Side-chain substitutions in a minibinder against a Flavobacterium PrcB domain protein

The target is a PrcB C-terminal domain-containing protein from Flavobacterium, possibly one domain of it.

Target sequence: MKQIITLFSFLFLLTSCSNDNNSNQSDVSFSTVVQKDLSPSDQKPIAETKVVITDAQAWNAFITKISVVNEESKYFIDTNIDFTKFQIIAVIDQKYLNGGHTIDITKIAENKNKIYVKVEKLHTGNIATVLTQPYHIVKIAKSSKEVIFL

Starting binder, 76 residues: ETELERVLRESHEILEEKGDNPEAVLKVIKSLRRLYKNYDGLTEDDKKDLKQLIKNIEKHYKKLKKEQGGGHHHHQ

Predicted starting complex, target first:
Amino acid sequence: MKQIITLFSFLFLLTSCSNDNNSNQSDVSFSTVVQKDLSPSDQKPIAETKVVITDAQAWNAFITKISVVNEESKYFIDTNIDFTKFQIIAVIDQKYLNGGHTIDITKIAENKNKIYVKVEKLHTGNIATVLTQPYHIVKIAKSSKEVIFL
Amino acid sequence: ETELERVLRESHEILEEKGDNPEAVLKVIKSLRRLYKNYDGLTEDDKKDLKQLIKNIEKHYKKLKKEQGGGHHHHQ
Repeated sequence: MKQIITLFSFLFLLTSCSNDNNSNQSDVSFSTVVQKDLSPSDQKPIAETKVVITDAQAWNAFITKISVVNEESKYFIDTNIDFTKFQIIAVIDQKYLNGGHTIDITKIAENKNKIYVKVEKLHTGNIATVLTQPYHIVKIAKSSKEVIFL
Repeated sequence: ETELERVLRESHEILEEKGDNPEAVLKVIKSLRRLYKNYDGLTEDDKKDLKQLIKNIEKHYKKLKKEQGGGHHHHQ
């Protein structure tokens, strides 16, 4: 019984490596620029977004787009991004009717061709009936690889 | 302020002040149910989220009622 269970676990590892195009991945370091809630506005709603930002013009346009109610850049840990060395990955969730939601970039990995960004919703709401819209922005080293959101 | 925004704000105030009072929580539940049924400004995501929020607050209400009506009130 125990030997059969151990053998199955080993086979699953081998099968995953052989069947998953992502099996030869390396971790990619990333640092958080900001993770908080936007204050939603019905007059200028902000859509769910998953985006890679690779230059200062696009970055400034993105900041303007999300700064409908508040000046969001006041909350950023790092506002001066050198886009010759770095790029930005940003995710914006839907609007919610309650607090306690998050959207989280939890892992970034790469292989020879692509960068994979794991996006999770680790906290799924409380009973505080306030309008919220979670977002998470991170910085990574500049790359020409295609970014895939998981 | 839309009707959605007003009802959420008023419900939040009630829950902050009286969230351990089952009658106040029931008032919030009823208010949110009316919003769900009657307010035409809800998107499909809003409807889904409001339904789940109501269920969560109903679960909270049931806990409060169980504590209020538990055996300790009856073992005189």

The site lies in the target's loops and comprises Asp42, Gln94 to Asn98, and Thr124 to Leu131. The binder meets it with helices 1 and 3. On helix 1, Leu4, Glu5, Leu8, Ser11 and His12 face target Leu97 and the stretch from Ala128 to Leu131. Helix 3 runs from binder Asp46, paired with target Lys95, to binder Ile57 and His60, which rest against target Ile127.

All structures and binding outcomes here are computed, and none is measured. Each step modifies the best design so far, called the template.

1. With leucine 50 changed to isoleucine, predicted affinity decreases. Either side chain touches target Leu97 from helix 3, but the variant loses the salt bridge from binder Asp46 to target Lys95 and the contact from binder Glu5 to target Leu131. Branching closer to the backbone may shift how the helices sit. The starting design remains the template.

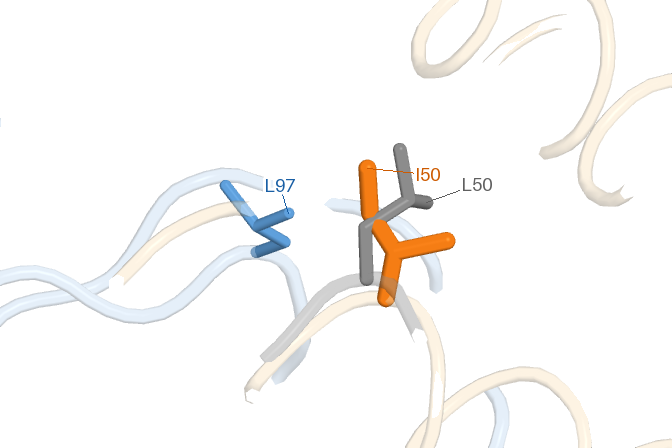
Leucine 50 to isoleucine beside target Leu97, with the old side chain in gray, the new one in orange and target residues in blue. Throughout, dashed lines are the polar contacts of just the one model drawn; the description keeps to bonds found in a majority of the models.

2. The model suggests that leucine 4 to arginine, glutamate 5 to asparagine and aspartate 45 to serine leave affinity higher than before. Arg4 trades packing against target Leu97 for a salt bridge with target Asp42, although it lies near the positive target Lys95. Asn5 removes a negative charge beside that same aspartate and only grazes target Leu131. Ser45 brushes target Gln94, while binder Leu50 loses its contact with target Leu97. Better charge matching around Asp42 is a plausible cause, though no substitution is isolated. All three enter the template.

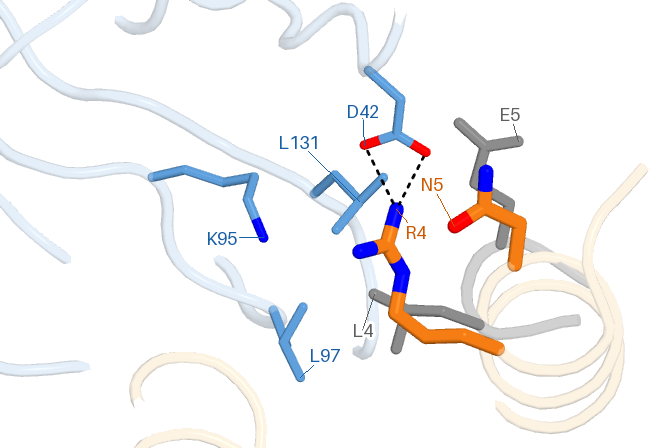
Leucine 4 to arginine and glutamate 5 to asparagine, with target Asp42, Lys95, Leu97 and Leu131.

3. The change is serine 11 to leucine, and the computed verdict is strongly destabilizing for binding. The small serine fits against target Thr129, whereas leucine hardly meets it, and binder Leu8 loses target Leu131. The larger side chain may keep helix 1 from settling against the loop.

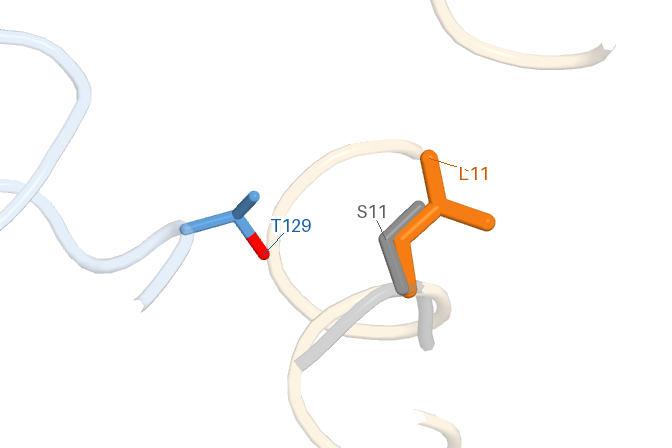
Serine 11 to leucine beside target Thr129.

4. For leucine 15 to lysine with aspartate 46 to glutamate, predicted binding deteriorates sharply relative to the template. Binder Leu15 lightly touches target Ile127 and Thr129 in the template, and Asp46 pairs with target Lys95 while contacting Leu97. The variant cannot be placed reliably, so its contacts are unknown. A charge near the nonpolar Ile127 or a longer acid at the salt bridge could be responsible.

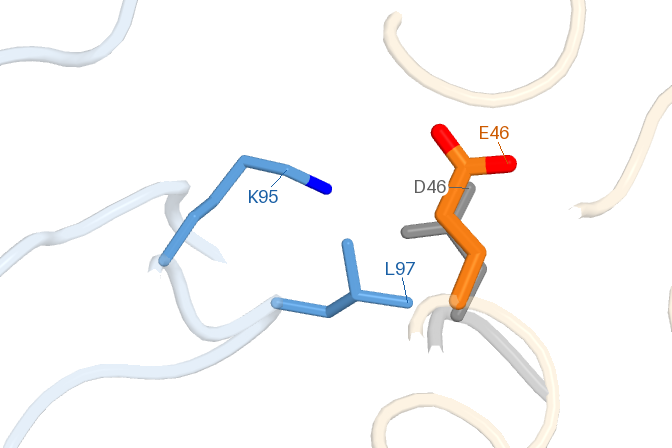
Aspartate 46 to glutamate, laid onto the template's pose, with target Lys95 and Leu97.

5. As a result of arginine 4 to isoleucine, asparagine 5 to phenylalanine and histidine 60 to asparagine, modelled affinity falls steeply. No dependable bound arrangement emerges. Isoleucine cannot keep the salt bridge to target Asp42, phenylalanine adds bulk near target Asp42 and Leu131, and asparagine lacks the ring that rests on target Ile127. Their effects cannot be separated.

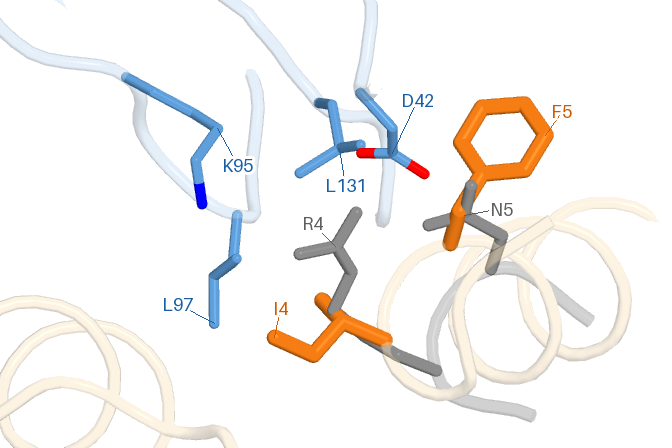
Arginine 4 to isoleucine and asparagine 5 to phenylalanine, with target Asp42, Lys95, Leu97 and Leu131.

6. The model suggests that leucine 8 to valine, leucine 53 to methionine and histidine 60 to glutamine leave affinity far lower. In the template, Leu8 lies against target Leu97, Thr129 and Leu131, Leu53 against target Asn98, Ile127 and Thr129, and His60 against target Ile127. The variant's placement is uncertain, perhaps because packing changes on both helices at once.

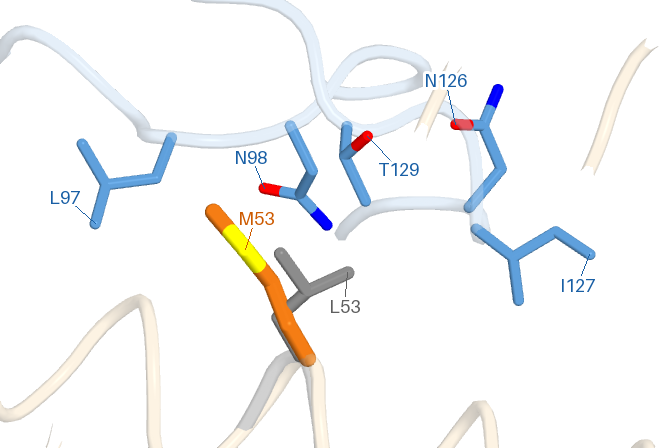
Leucine 53 to methionine, overlaid on the template's pose, with target Leu97, Asn98, Ile127 and Thr129.

7. The substitution is leucine 8 to alanine, and the predicted verdict is a large loss of binding. The complex is no longer well defined. Alanine could still make the backbone hydrogen bond to target Thr129, but its methyl group is unlikely to span target Leu97, Thr129 and Leu131. Since this change stands alone, it points to the leucine side chain as a hydrophobic anchor.

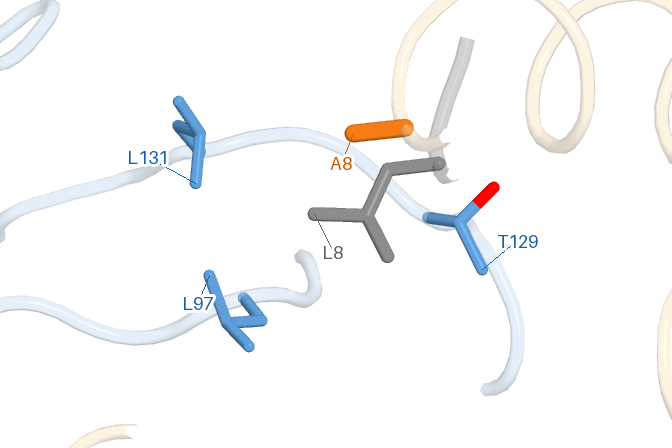
Leucine 8 to alanine among target Leu97, Thr129 and Leu131.

8. For serine 11 to threonine, aspartate 49 to isoleucine and leucine 53 to phenylalanine, computed binding deteriorates greatly. Isoleucine cannot reproduce the hydrogen bond from Asp49 to target Gln94, and the other two substitutions add volume where the template already meets target Thr129. Lost polar contact and crowding are both possible, but there is no trustworthy pose to check them against.

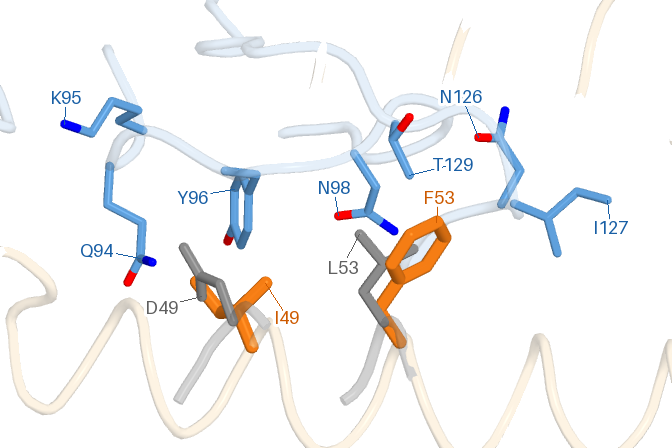
Leucine 53 to phenylalanine and aspartate 49 to isoleucine, with target residues including Gln94, Tyr96, Asn98 and Thr129.

9. As a result of asparagine 5 to glutamate, serine 45 to glutamine and leucine 53 to isoleucine, expected affinity drops sharply. The variant has no reliable placement. Glu5 returns a negative charge to the neighborhood of target Asp42, Gln45 lengthens a side chain near target Gln94, and Ile53 reshapes the surface facing target Asn98, Ile127 and Thr129. Repulsion may contribute, but this step cannot assign the loss.

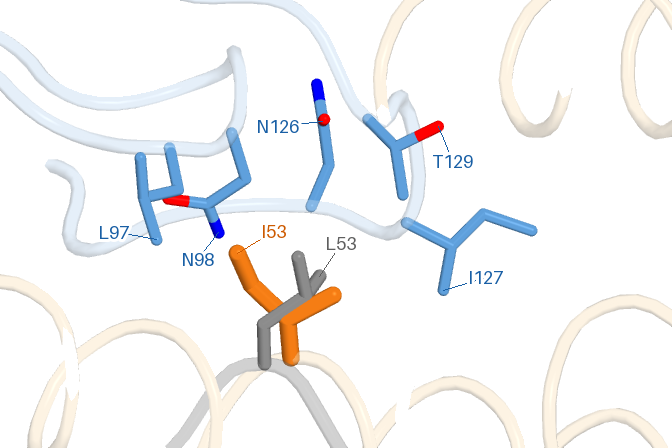
Leucine 53 to isoleucine, with target Leu97, Asn98, Asn126, Ile127 and Thr129.

10. The model suggests that leucine 53 to isoleucine with asparagine 56 to glutamine leaves affinity higher. Where Asn56 only skims the target, the longer Gln56 hydrogen-bonds to the backbone of target Gly125 and lies against Asn126. Ile53 keeps target Asn98 and exchanges Ile127 and Thr129 for Leu97. Elsewhere, binder Leu8 loses target Leu131, Ser11 loosens from target Thr129, and Asp49 loses its hydrogen bond to target Gln94. The added reach at position 56 may outweigh these losses, though neither substitution is tested alone. Ile53 also appears in step 9, so its companions evidently matter. Both substitutions are carried forward.

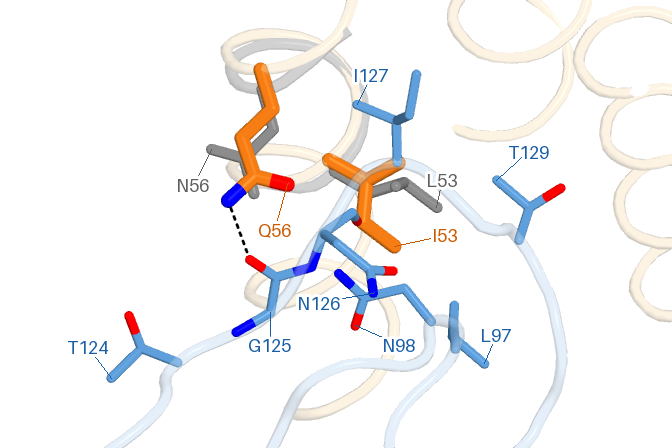
Leucine 53 to isoleucine and asparagine 56 to glutamine, with target residues including Leu97, Asn98, Gly125 and Asn126.

11. The changes are histidine 12 to aspartate, aspartate 46 to glutamate and glutamine 56 to tryptophan, and the modelled verdict is strongly destabilizing for binding. Asp12 retains target Val130 and the backbone hydrogen bond to target Thr129 but loses Ala128. Glu46 preserves the contacts with target Lys95 and Leu97. Trp56 covers target Gly125 and Asn126 without the hydrogen bond. These modest differences do not fully explain so large a loss.

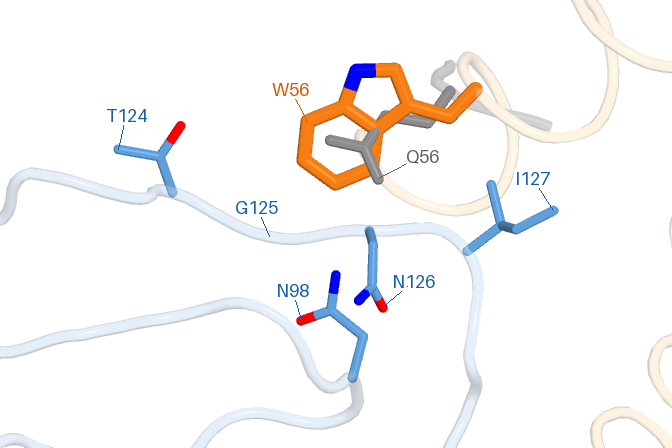
Glutamine 56 to tryptophan, with target Asn98 and Thr124 to Ile127.

12. For leucine 8 to isoleucine, serine 11 to aspartate and histidine 12 to tyrosine, predicted binding falls far below the template's. All three positions face target Thr129, to which Leu8 and His12 make backbone hydrogen bonds. New branching, charge and bulk may disrupt this close approach, although the variant's geometry is too uncertain to tell.

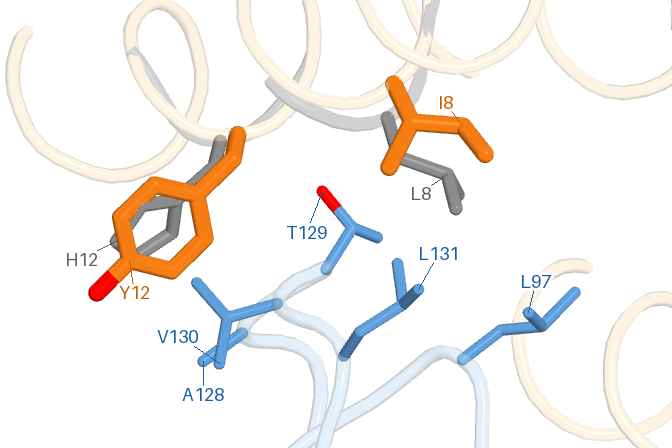
Leucine 8 to isoleucine and histidine 12 to tyrosine, laid onto the template's pose, with target Leu97 and Ala128 to Leu131.

13. As a result of arginine 4 to tryptophan, histidine 12 to asparagine and histidine 60 to tyrosine, computed affinity decreases greatly. The variant gives up the charge that pairs with target Asp42 and the ring that meets target Ala128 and Val130, and it enlarges the ring beside target Ile127. Without a credible pose, any of these could be the cause.

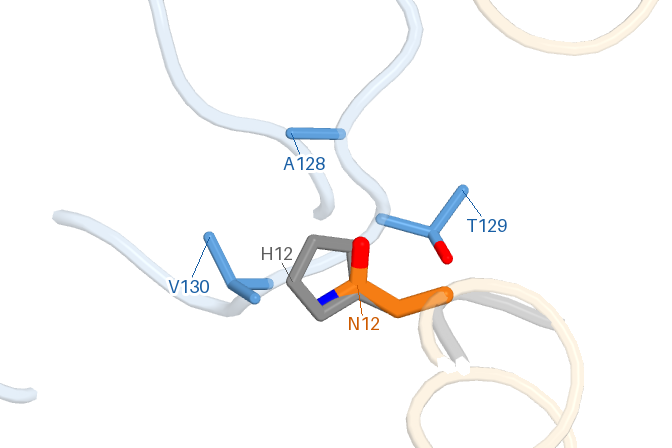
Histidine 12 to asparagine, overlaid on the template's pose, with target Ala128, Thr129 and Val130.

14. The model suggests that threonine 2 to asparagine with asparagine 5 to histidine leaves affinity much lower. No clear binding arrangement remains. In the template, Thr2 sits in a loop and only grazes target Asp42, while Asn5 brushes target Asp42 and Leu131. Such light contacts do not explain the result.

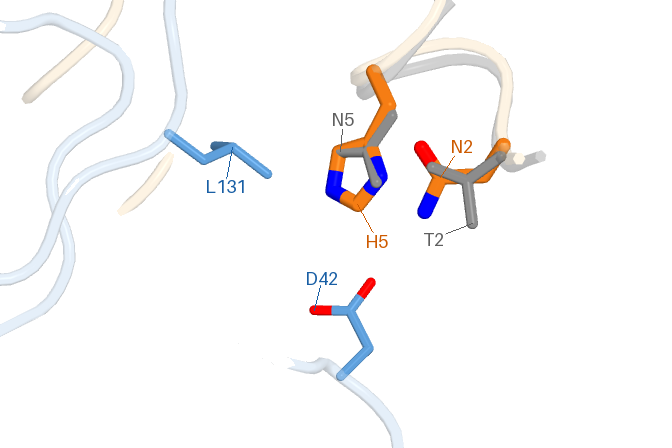
Asparagine 5 to histidine and threonine 2 to asparagine, with target Asp42 and Leu131.

15. The substitution is histidine 12 to phenylalanine, and the predicted verdict is severely destabilizing for binding. His12 lies against target Ala128 and Val130, with a backbone hydrogen bond to Thr129, whereas the variant cannot be positioned with confidence. An aromatic ring alone appears insufficient, and histidine's smaller size or polar nitrogens may suit this loop better.

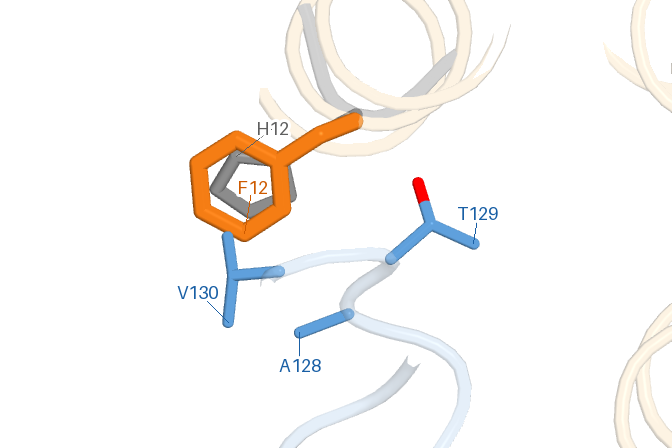
Histidine 12 to phenylalanine, laid onto the template's pose, with target Ala128, Thr129 and Val130.

16. For glutamine 56 to lysine, predicted binding improves relative to the template. Lys56 lies along target Gly125 and Asn126 without glutamine's hydrogen bond, so that bond appears dispensable. Binder Arg4 gains contact with target Leu97 and Asp49 gains a hydrogen bond to that residue's backbone, while Ser45 loses one to target Gln94. A long, flexible side chain may follow the loop while letting the rest of the interface settle. Lys56 joins the template.

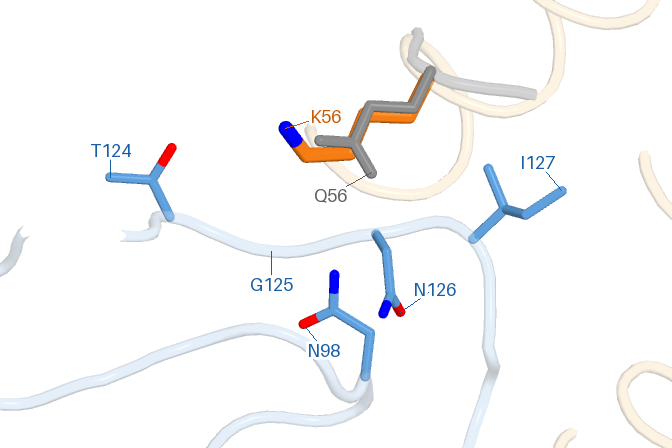
Glutamine 56 to lysine, with target Asn98 and Thr124 to Ile127.

17. As a result of arginine 4 to leucine, arginine 9 to glutamine and leucine 15 to proline, expected affinity falls steeply. The variant's placement is unreliable. Leu4 cannot form the salt bridge to target Asp42, and proline replaces a leucine that now rests on target Ile127, possibly distorting helix 1 as well. Arg9 scarcely reaches target Thr129, but its replacement may still contribute.

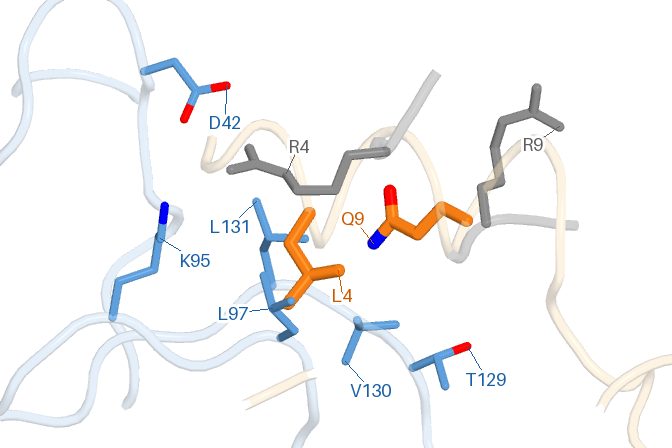
Arginine 4 to leucine and arginine 9 to glutamine, overlaid on the template's pose, with target residues including Asp42, Lys95, Leu97 and Thr129.

18. The model suggests that serine 11 to proline leaves affinity far lower. Ser11 makes only slight contact with target Thr129, yet the variant has no well-defined pose. Proline lacks the amide hydrogen that a helix uses, so it probably disturbs helix 1 between binder Leu8 and His12.

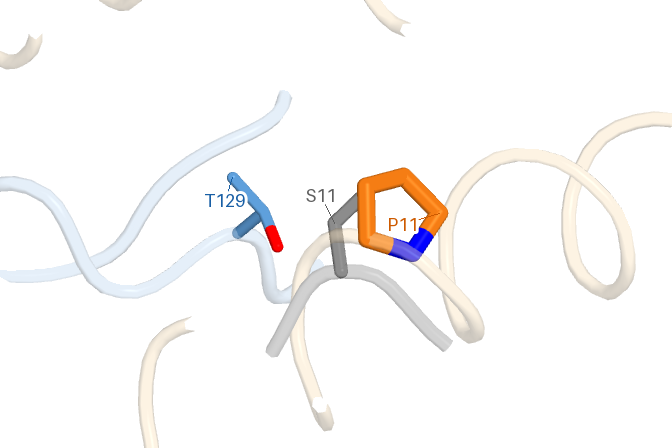
Serine 11 to proline, laid onto the template's pose, beside target Thr129.

The best design is the template from step 16. It carries leucine 4 to arginine, glutamate 5 to asparagine, aspartate 45 to serine, leucine 53 to isoleucine and asparagine 56 to lysine. Its predicted binding is far better than the starting design's, and its interface is modelled with confidence.

Final sequence: ETERNRVLRESHEILEEKGDNPEAVLKVIKSLRRLYKNYDGLTESDKKDLKQIIKKIEKHYKKLKKEQGGGHHHHQ

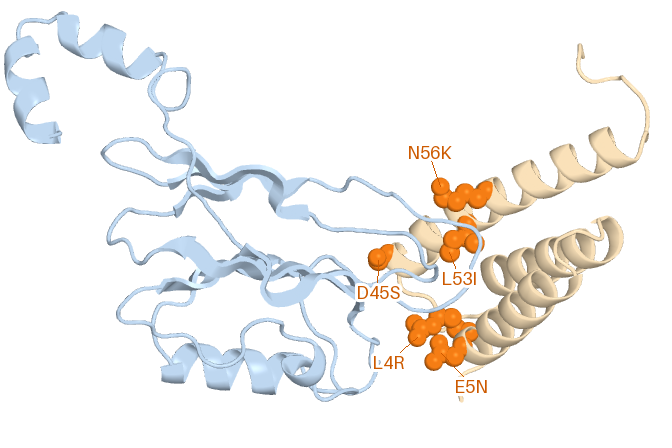
The whole final complex, with the target in pale blue, the binder in pale orange and side chains that differ from the start as orange spheres.

On helix 1, the predictions favor Leu8 against target Leu97 and Thr129, and His12 against target Ala128 and Val130, each with a backbone hydrogen bond to Thr129. Between them, position 11 does best as a small serine, and further along Leu15 supplies a nonpolar contact to target Ile127. Near target Asp42, they favor a positive Arg4 and a neutral Asn5, a benefit seen only together with Ser45.

On helix 3, they favor Asp46 paired with target Lys95, Asp49 hydrogen-bonded to the backbone of target Leu97, and an aliphatic residue at 53 against target Leu97 and Asn98. Position 56 suits a long, flexible side chain beside target Gly125 and Asn126, with lysine the best of those tried. Binder Ile57 and His60 cover target Ile127.

The clearest predicted penalties come from single substitutions in the binder: alanine at 8, leucine or proline at 11, phenylalanine at 12 and, less severely, isoleucine at 50. Replacing Arg4, Asp46, Asp49 or His60 also fares poorly, but only combined changes test these positions, so the case for keeping each is less direct.